# Side-chain changes in a minibinder against a Longimicrobium cohesin domain

The target was a cohesin domain-containing protein from Longimicrobium, possibly represented here by a single domain. The site comprised several strands and their adjoining loops, and the 71-residue starting binder faced it with two helices.

Target sequence: MMNGIRGVRAGAAALALGTALAGCGDLLGTENRKPEEPPITFDEPGIYPVLVVARQTADSATLELHLKRVRVTERVASFQGELKFNAAALALGGVRVADGITGATNETQAGTLRFAGVATSGIDGSAVLTLSFATHAPVTAESFELDVEEIVASDDFMNLAPRLQMQGRHPRLTRTPLQ

Starting binder: MSEEEEVEVDEEELYELLREAAEFVASNGLPFRELFRVLVEAVREARRRPRRGPRYVRVRFRRDWPPRLRR

This is the structural model for those sequences.
Amino acid sequence: MMNGIRGVRAGAAALALGTALAGCGDLLGTENRKPEEPPITFDEPGIYPVLVVARQTADSATLELHLKRVRVTERVASFQGELKFNAAALALGGVRVADGITGATNETQAGTLRFAGVATSGIDGSAVLTLSFATHAPVTAESFELDVEEIVASDDFMNLAPRLQMQGRHPRLTRTPLQ
Amino acid sequence: MSEEEEVEVDEEELYELLREAAEFVASNGLPFRELFRVLVEAVREARRRPRRGPRYVRVRFRRDWPPRLRR
């Protein structure tokens, strides 16, 4: 009957894990709620780079990169930069440049997307790129680093980079449609 | 002055050059604000011309710009 004692110890270890888990509850699935993201506020004038999660499933996400003008009368004629993302969690499947923009993108290495775009009449809306990802983890702002290297006004080709409203290197991320 | 090349292009060619410029910038990450300005101004100039007849503009390219943009 030595097996019963070992089985009880293994079961007691499992029960001890169960009793140790009594204070933890059900940590898998049911305790994993989505983080609540605060609404983005646009208190200061400027150009706000924002990633909008337009669609998300269990294993995919569609994001839009926006350059939202807040109390900025200058329209953007051109922009260029680099988006870095966590390649262990996100695989880029495709990129679409918004209508009215002549542009290109290049994933120079896994997790690094370079982009450039130009609108000869200026950009009317805020959405500039649509990004399709296969996902292995939830999408968060910390998954991305954005560098808008140049952003240029339509009328006079002035550098608009001083008008960028960035919180460090991570772009703002929201699941709420802009405007 | 000797570092520039002048090319006559029409609006369709200008949009091809814009696309090639965007591809180059996306590949290399160099600041090419002047390249975009030159091409955007050329498109706007071409559009100001009457729609009858050829609408060519003269574009000055720097020789250190990518070779694809000088074709």

All structures and effects on binding were computed from predicted interfaces, and none was measured.

## The two helices against the strands

In round 1, A22G ranked worse than the starting design. In helix 1, A22 had rested against the target's G103, whereas glycine only grazed the target's A104 and A116. Losing the methyl group probably left a gap, and glycine also tends to destabilize helices.

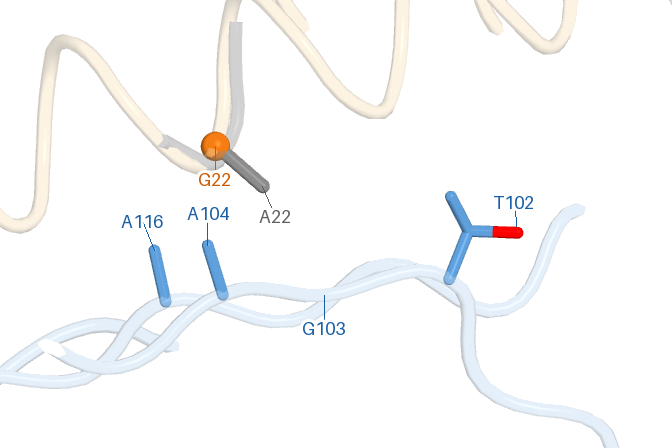
A22G near target T102, G103, A104 and A116, with the old side chain in gray, the new in orange and target residues in blue. Throughout, dashed lines are the polar contacts of just the one model drawn; some don't hold up in repeat predictions, and the text doesn't count them.

Round 2 introduced L18K/A26S/F36Q/R47H, and predicted binding was far weaker. The variant could not be placed reliably on the target. Binder L18, A26 and F36 had offered nonpolar surfaces to target residues including V118, F115 and S78, respectively. Making all three polar may have been costly, but no single change could be blamed.

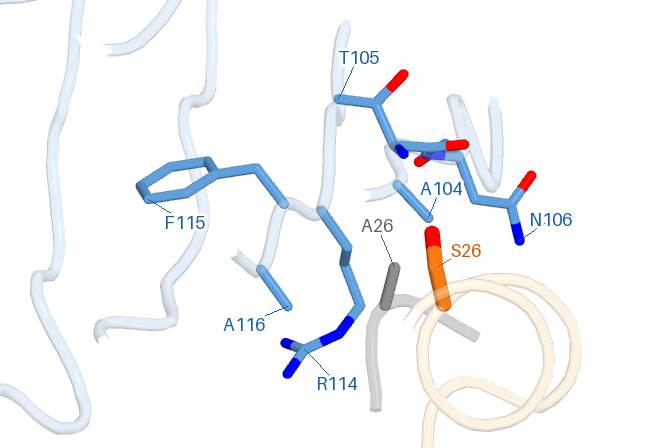
A26S beside target A104, T105, N106, R114, F115 and A116.

With L18M/R19E/A22V/V40I, round 3 ranked about level with the running best. Binder M18 added the target's T120 to its V118 contact, V22 spread from the target's G103 onto its neighbors, and I40 newly reached the target's A77 and V118. Position 19 stayed peripheral. The larger nonpolar side chains fitted, but the extra contact brought no net gain.

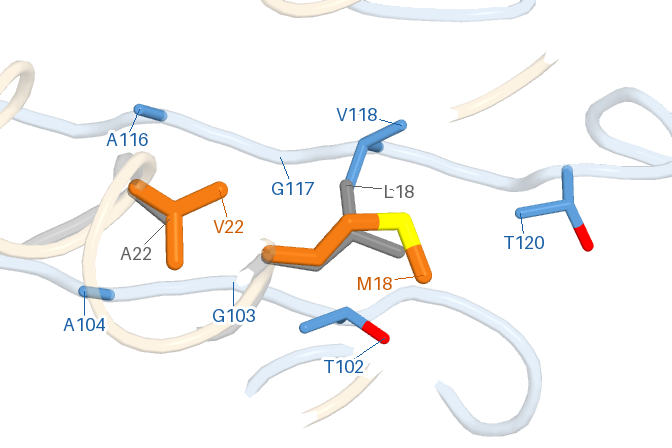
A22V and L18M with target T102, G103, A104, A116, G117, V118 and T120.

F36Y, in round 4, was predicted to weaken binding. The helix 2 ring still lay against the target's S78 and now met V118 too, but binder S27 lost its hydrogen bond to the target's N106. The added hydroxyl found no hydrogen-bond partner on the target and may have been awkward to bury.

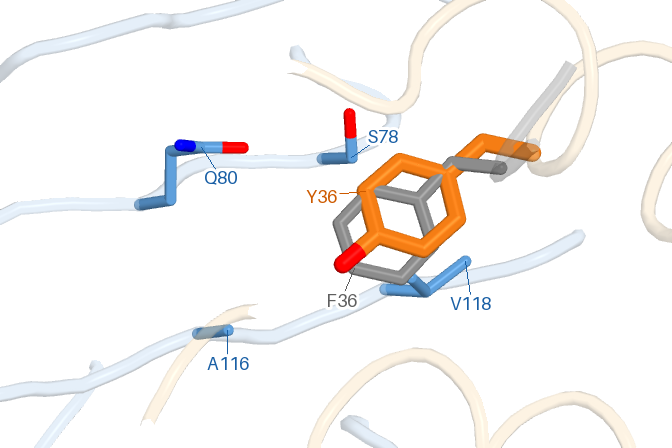
F36Y among target S78, Q80, A116 and V118.

## The rim of the site and the turn between helices

Round 5 tested R47K, which left predicted binding essentially unchanged. The helix 2 arginine had hydrogen-bonded to the target's T120 and S121, while lysine made no lasting contact. Those bonds apparently contributed little, perhaps because water competed for them.

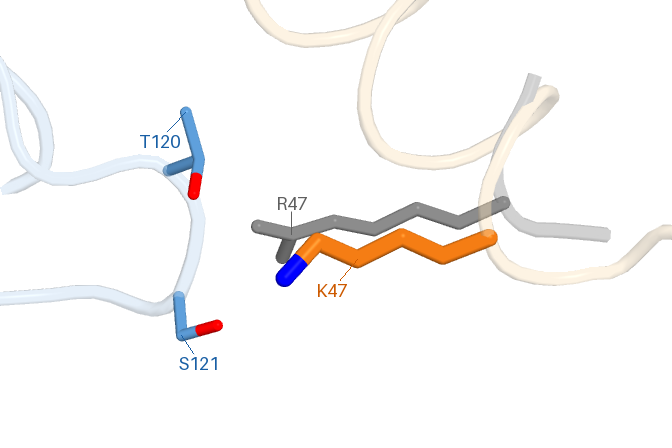
R47K near target T120 and S121.

P31A ranked about the same as the running best in round 6. In the loop between the helices, proline had brushed the target's Q80 and E150, and alanine settled against E150. The proline ring seemed dispensable.

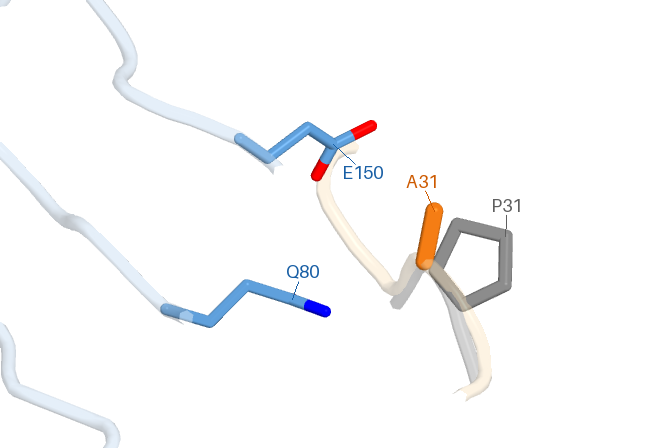
P31A beside target Q80 and E150.

For Y15I/V25F/A26S/R33A in round 7, predicted binding was weaker. Binder position 15 lost its hydrogen bond and packing with the target's T120, and F25 only skimmed the target's Q80, where valine had fitted against Q80 and A116. Binder A33 kept a backbone bond to the target's E150 but no longer reached V152, and S26 lost packing with the target's A104 and T105. These losses plausibly outweighed new contacts made by binder F32.

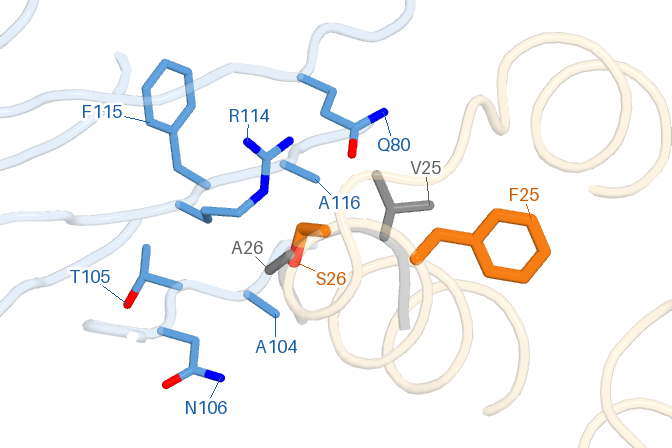
A26S and V25F with target Q80, A104, T105, N106, R114, F115 and A116.

Round 8 made the single change F32G, which ranked better and became the running best. At the start of helix 2, phenylalanine had made only glancing contact with the target's Q80 and E150. Glycine formed backbone hydrogen bonds to both, and binder R33 gained a bond to the backbone of the target's F157. Removing the ring probably let the main chain sit closer to these polar residues.

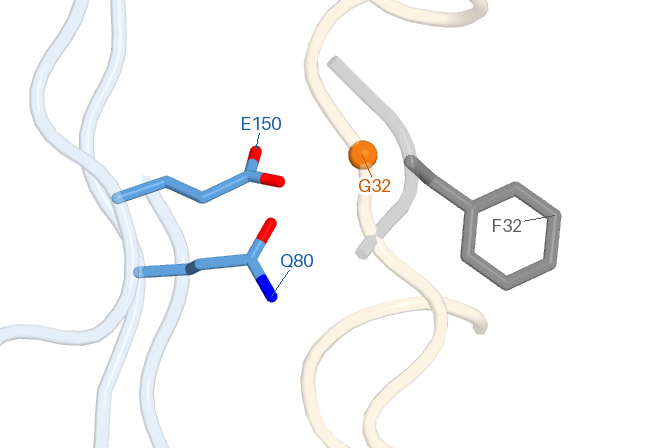
F32G next to target Q80 and E150.

## The central face of the helices

In round 9, L18M made no appreciable difference to the predicted binding of the new running best. Methionine extended leucine's contact with the target's V118 to T102 and T120, while binder R47 lost its bond to the target's S121. Either flexible nonpolar side chain appeared to suit this spot.

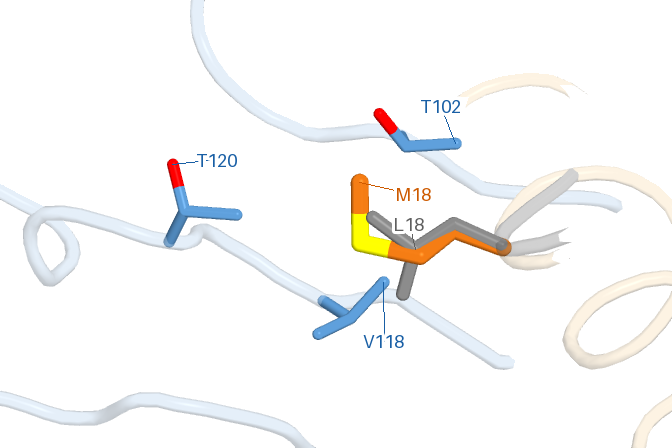
L18M against target T102, V118 and T120.

Y15F/F36Q/R37T/R47Q ranked far worse in round 10, and no dependable bound arrangement emerged. The changes removed the binder's Y15 hydroxyl, which had bonded to the target's T120, and shortened the side chain at 37, which had lain against the target's F157. As in round 2, glutamine replaced the ring covering the target's S78, making F36Q a suspect, though it was never tested alone.

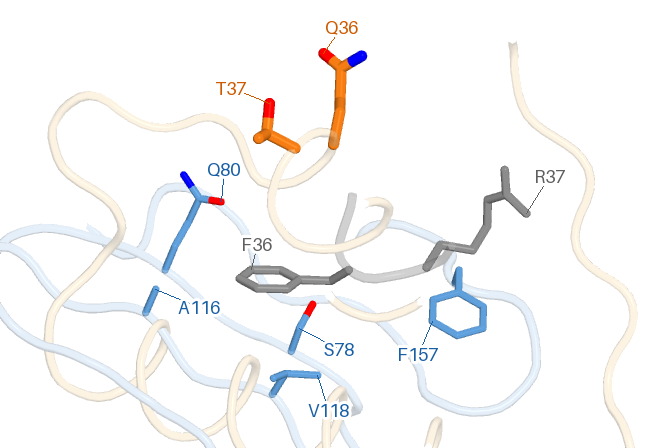
F36Q and R37T, laid onto the earlier design's pose, with target S78, Q80, A116, V118 and F157.

Round 11 combined L18V/A26L/F36H/E41Q and was predicted to weaken binding greatly. The binder's position became too uncertain to assign contacts. Leucine may have crowded the space that A26 occupied beside the target's A104, T105 and F115, while shorter V18 and more polar H36 may have covered the target's V118 poorly.

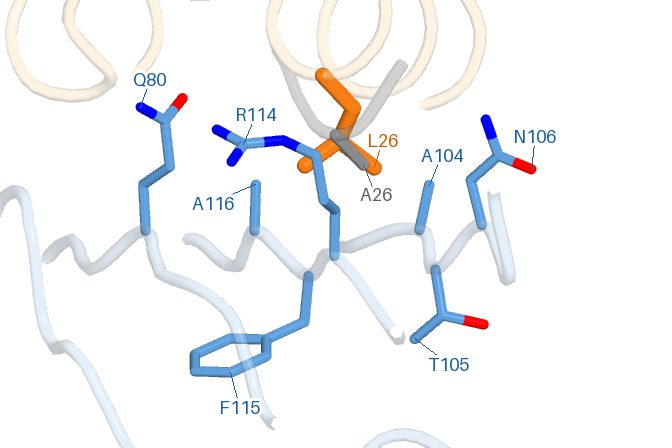
A26L amid target Q80, A104, T105, N106, R114, F115 and A116.

V25I produced little change in rank in round 12. Isoleucine preserved valine's packing with the target's Q80 and A116 and added a backbone hydrogen bond to R114. The helix 1 position accommodated the extra carbon without evident benefit.

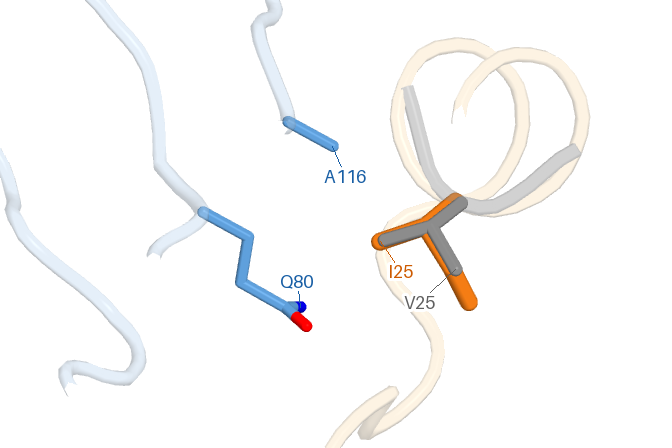
V25I beside target Q80 and A116.

In round 13, A22V/A26S/P31K/R33H ranked on a par with the running best. Binder V22 again broadened its contact around the target's G103, and S26 retained alanine's packing but lost the backbone bond to the target's R114. Binder K31 and H33 both met the target's E150, with histidine giving up arginine's contacts to the target's V152 and F157. Serine at 26 was thus tolerable in this setting and unlikely to explain rounds 2 and 7 by itself.

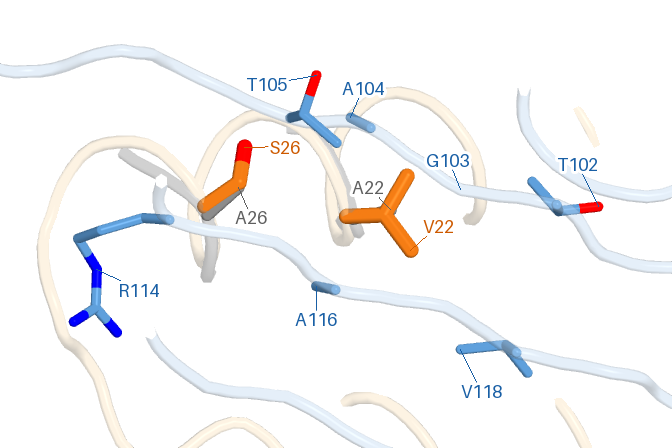
A26S and A22V with target T102, G103, A104, T105, R114, A116 and V118.

Predicted binding fell sharply with A22F/A26V/R33Y/F36M in round 14, which yielded no trustworthy pose. Both binder alanines had sat close to the target's strands, so a ring at 22 and a branched side chain at 26 may have held helix 1 away. The accompanying helix 2 changes could also have contributed.

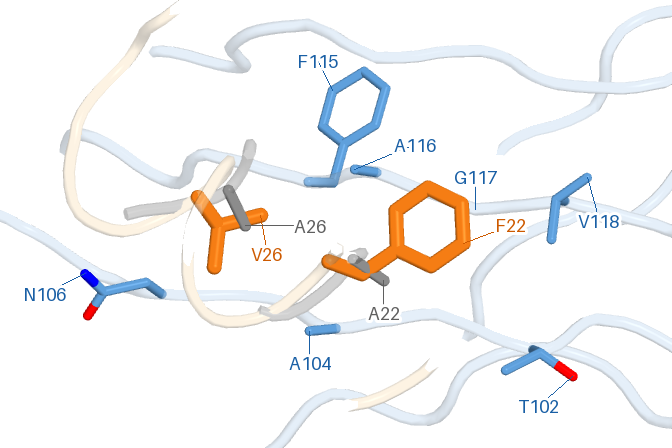
A26V and A22F near target T102, A104, N106, F115, A116, G117 and V118.

Round 15 applied R33K/F36M/R37H/E41L to helix 2 and ranked worse. Binder K33 lacked arginine's bond to the backbone of the target's F157, and L41 lost glutamate's contact with that residue. Binder M36 and H37 kept their predecessors' partners. A looser hold on the target's F157 loop, or a poorer fit of methionine than phenylalanine, could account for the decline.

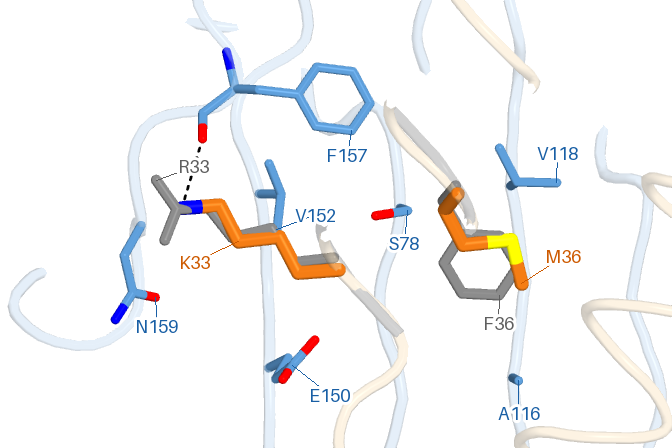
R33K and F36M with target S78, A116, V118, E150, V152, F157 and N159.

## Helix packing and the flanks of the interface

L17I/L18M/V25I/A46L, in round 16, was predicted to strengthen binding and was carried forward, together with F32G, as the running best. Binder M18 added the target's T120 to its V118 contact, and I25 added a backbone bond to the target's R114. Binder A22 gained the target's A116, while A26 traded packing with the target's A104 for R114.

Neither position 17 nor 46 made sustained contact with the target, and L18M and V25I had each been neutral alone. The gain may have come from their combination or from altered packing within the binder, which the contacts could not distinguish.

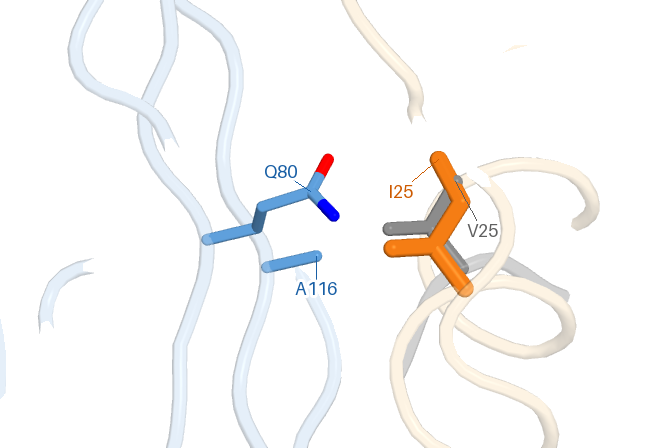
V25I against target Q80 and A116.

In round 17, G29W/P31K/R33W/E41R ranked worse than the new running best. The binder's loop residues 29 and 31 lost their light contacts with the target. Binder W33 lay against the target's E150 but gave up arginine's hydrogen bonds and its contact with the target's V152, while R41 still met the target's F157. Bulky rings around the turn may have disturbed its close approach.

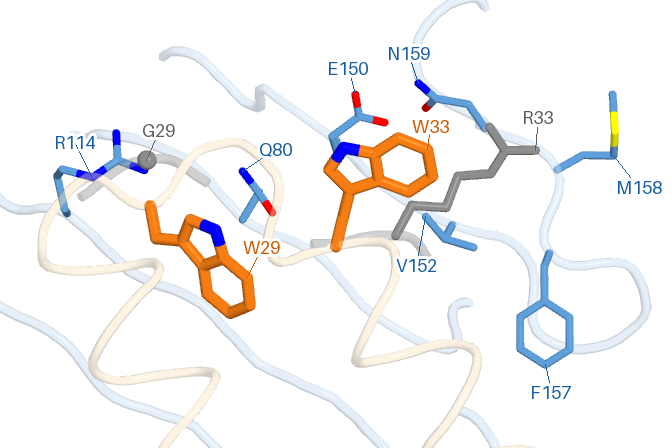
R33W and G29W with target Q80, R114, E150, V152, F157, M158 and N159.

Round 18 tested M18Y, and predicted binding was much weaker. Tyrosine contacted the target's T102 and V118 and hydrogen-bonded to T120, but both it and binder Y15 were left without packing against T120. The rigid ring probably fitted less well than leucine or methionine and disturbed its neighbor, at a cost the new bond did not repay.

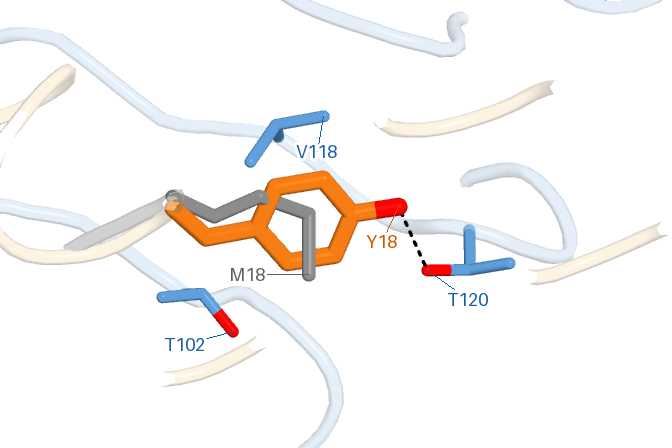
M18Y among target T102, V118 and T120.

## What the target asks of a binder

The best design overall came from round 16. It carried L17I/L18M/V25I/F32G/A46L, ranked far better than the start and had a confidently predicted interface.

Final binder: MSEEEEVEVDEEELYEIMREAAEFIASNGLPGRELFRVLVEAVRELRRRPRRGPRYVRVRFRRDWPPRLRR

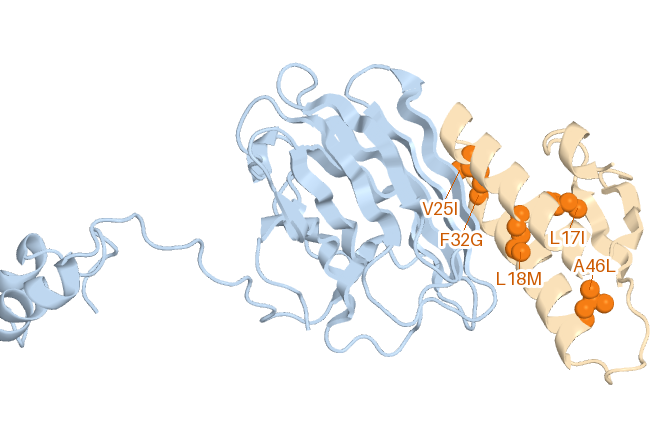
The final complex, with the target in pale blue, the binder in pale orange and side chains that differ from the start as orange spheres.

Along binder helix 1, the predictions favored a close, mostly nonpolar fit. This meant leucine or methionine at 18 over the target's V118, alanine or valine at 22 over G103, valine or isoleucine at 25 by Q80 and A116, and a small residue at 26 beside F115. Binder Y15 and S27 supplied hydrogen bonds to the target's T120 and N106.

In binder helix 2, the predictions favored glycine at 32, whose backbone bonded to the target's Q80 and E150, and phenylalanine at 36 over S78 and V118. Every variant that replaced F36 ranked lower, though only tyrosine was tested alone. Binder R33, R37, V40 and E41 engaged the target's F157, while V43 and the hydrogen-bonding R44 held the target's T120. None of these was tested individually, and the bonds made by binder R47 appeared expendable.

The clearest changes to avoid were glycine at binder position 22 and tyrosine at 18 or 36. Combined changes also argued, less directly, against polar residues at 36 and bulky ones at 22, 25, 26 or the turn. Overall, the predictions favored side chains sized to let the backbone approach the strands, and additional contacts alone did not ensure a better rank.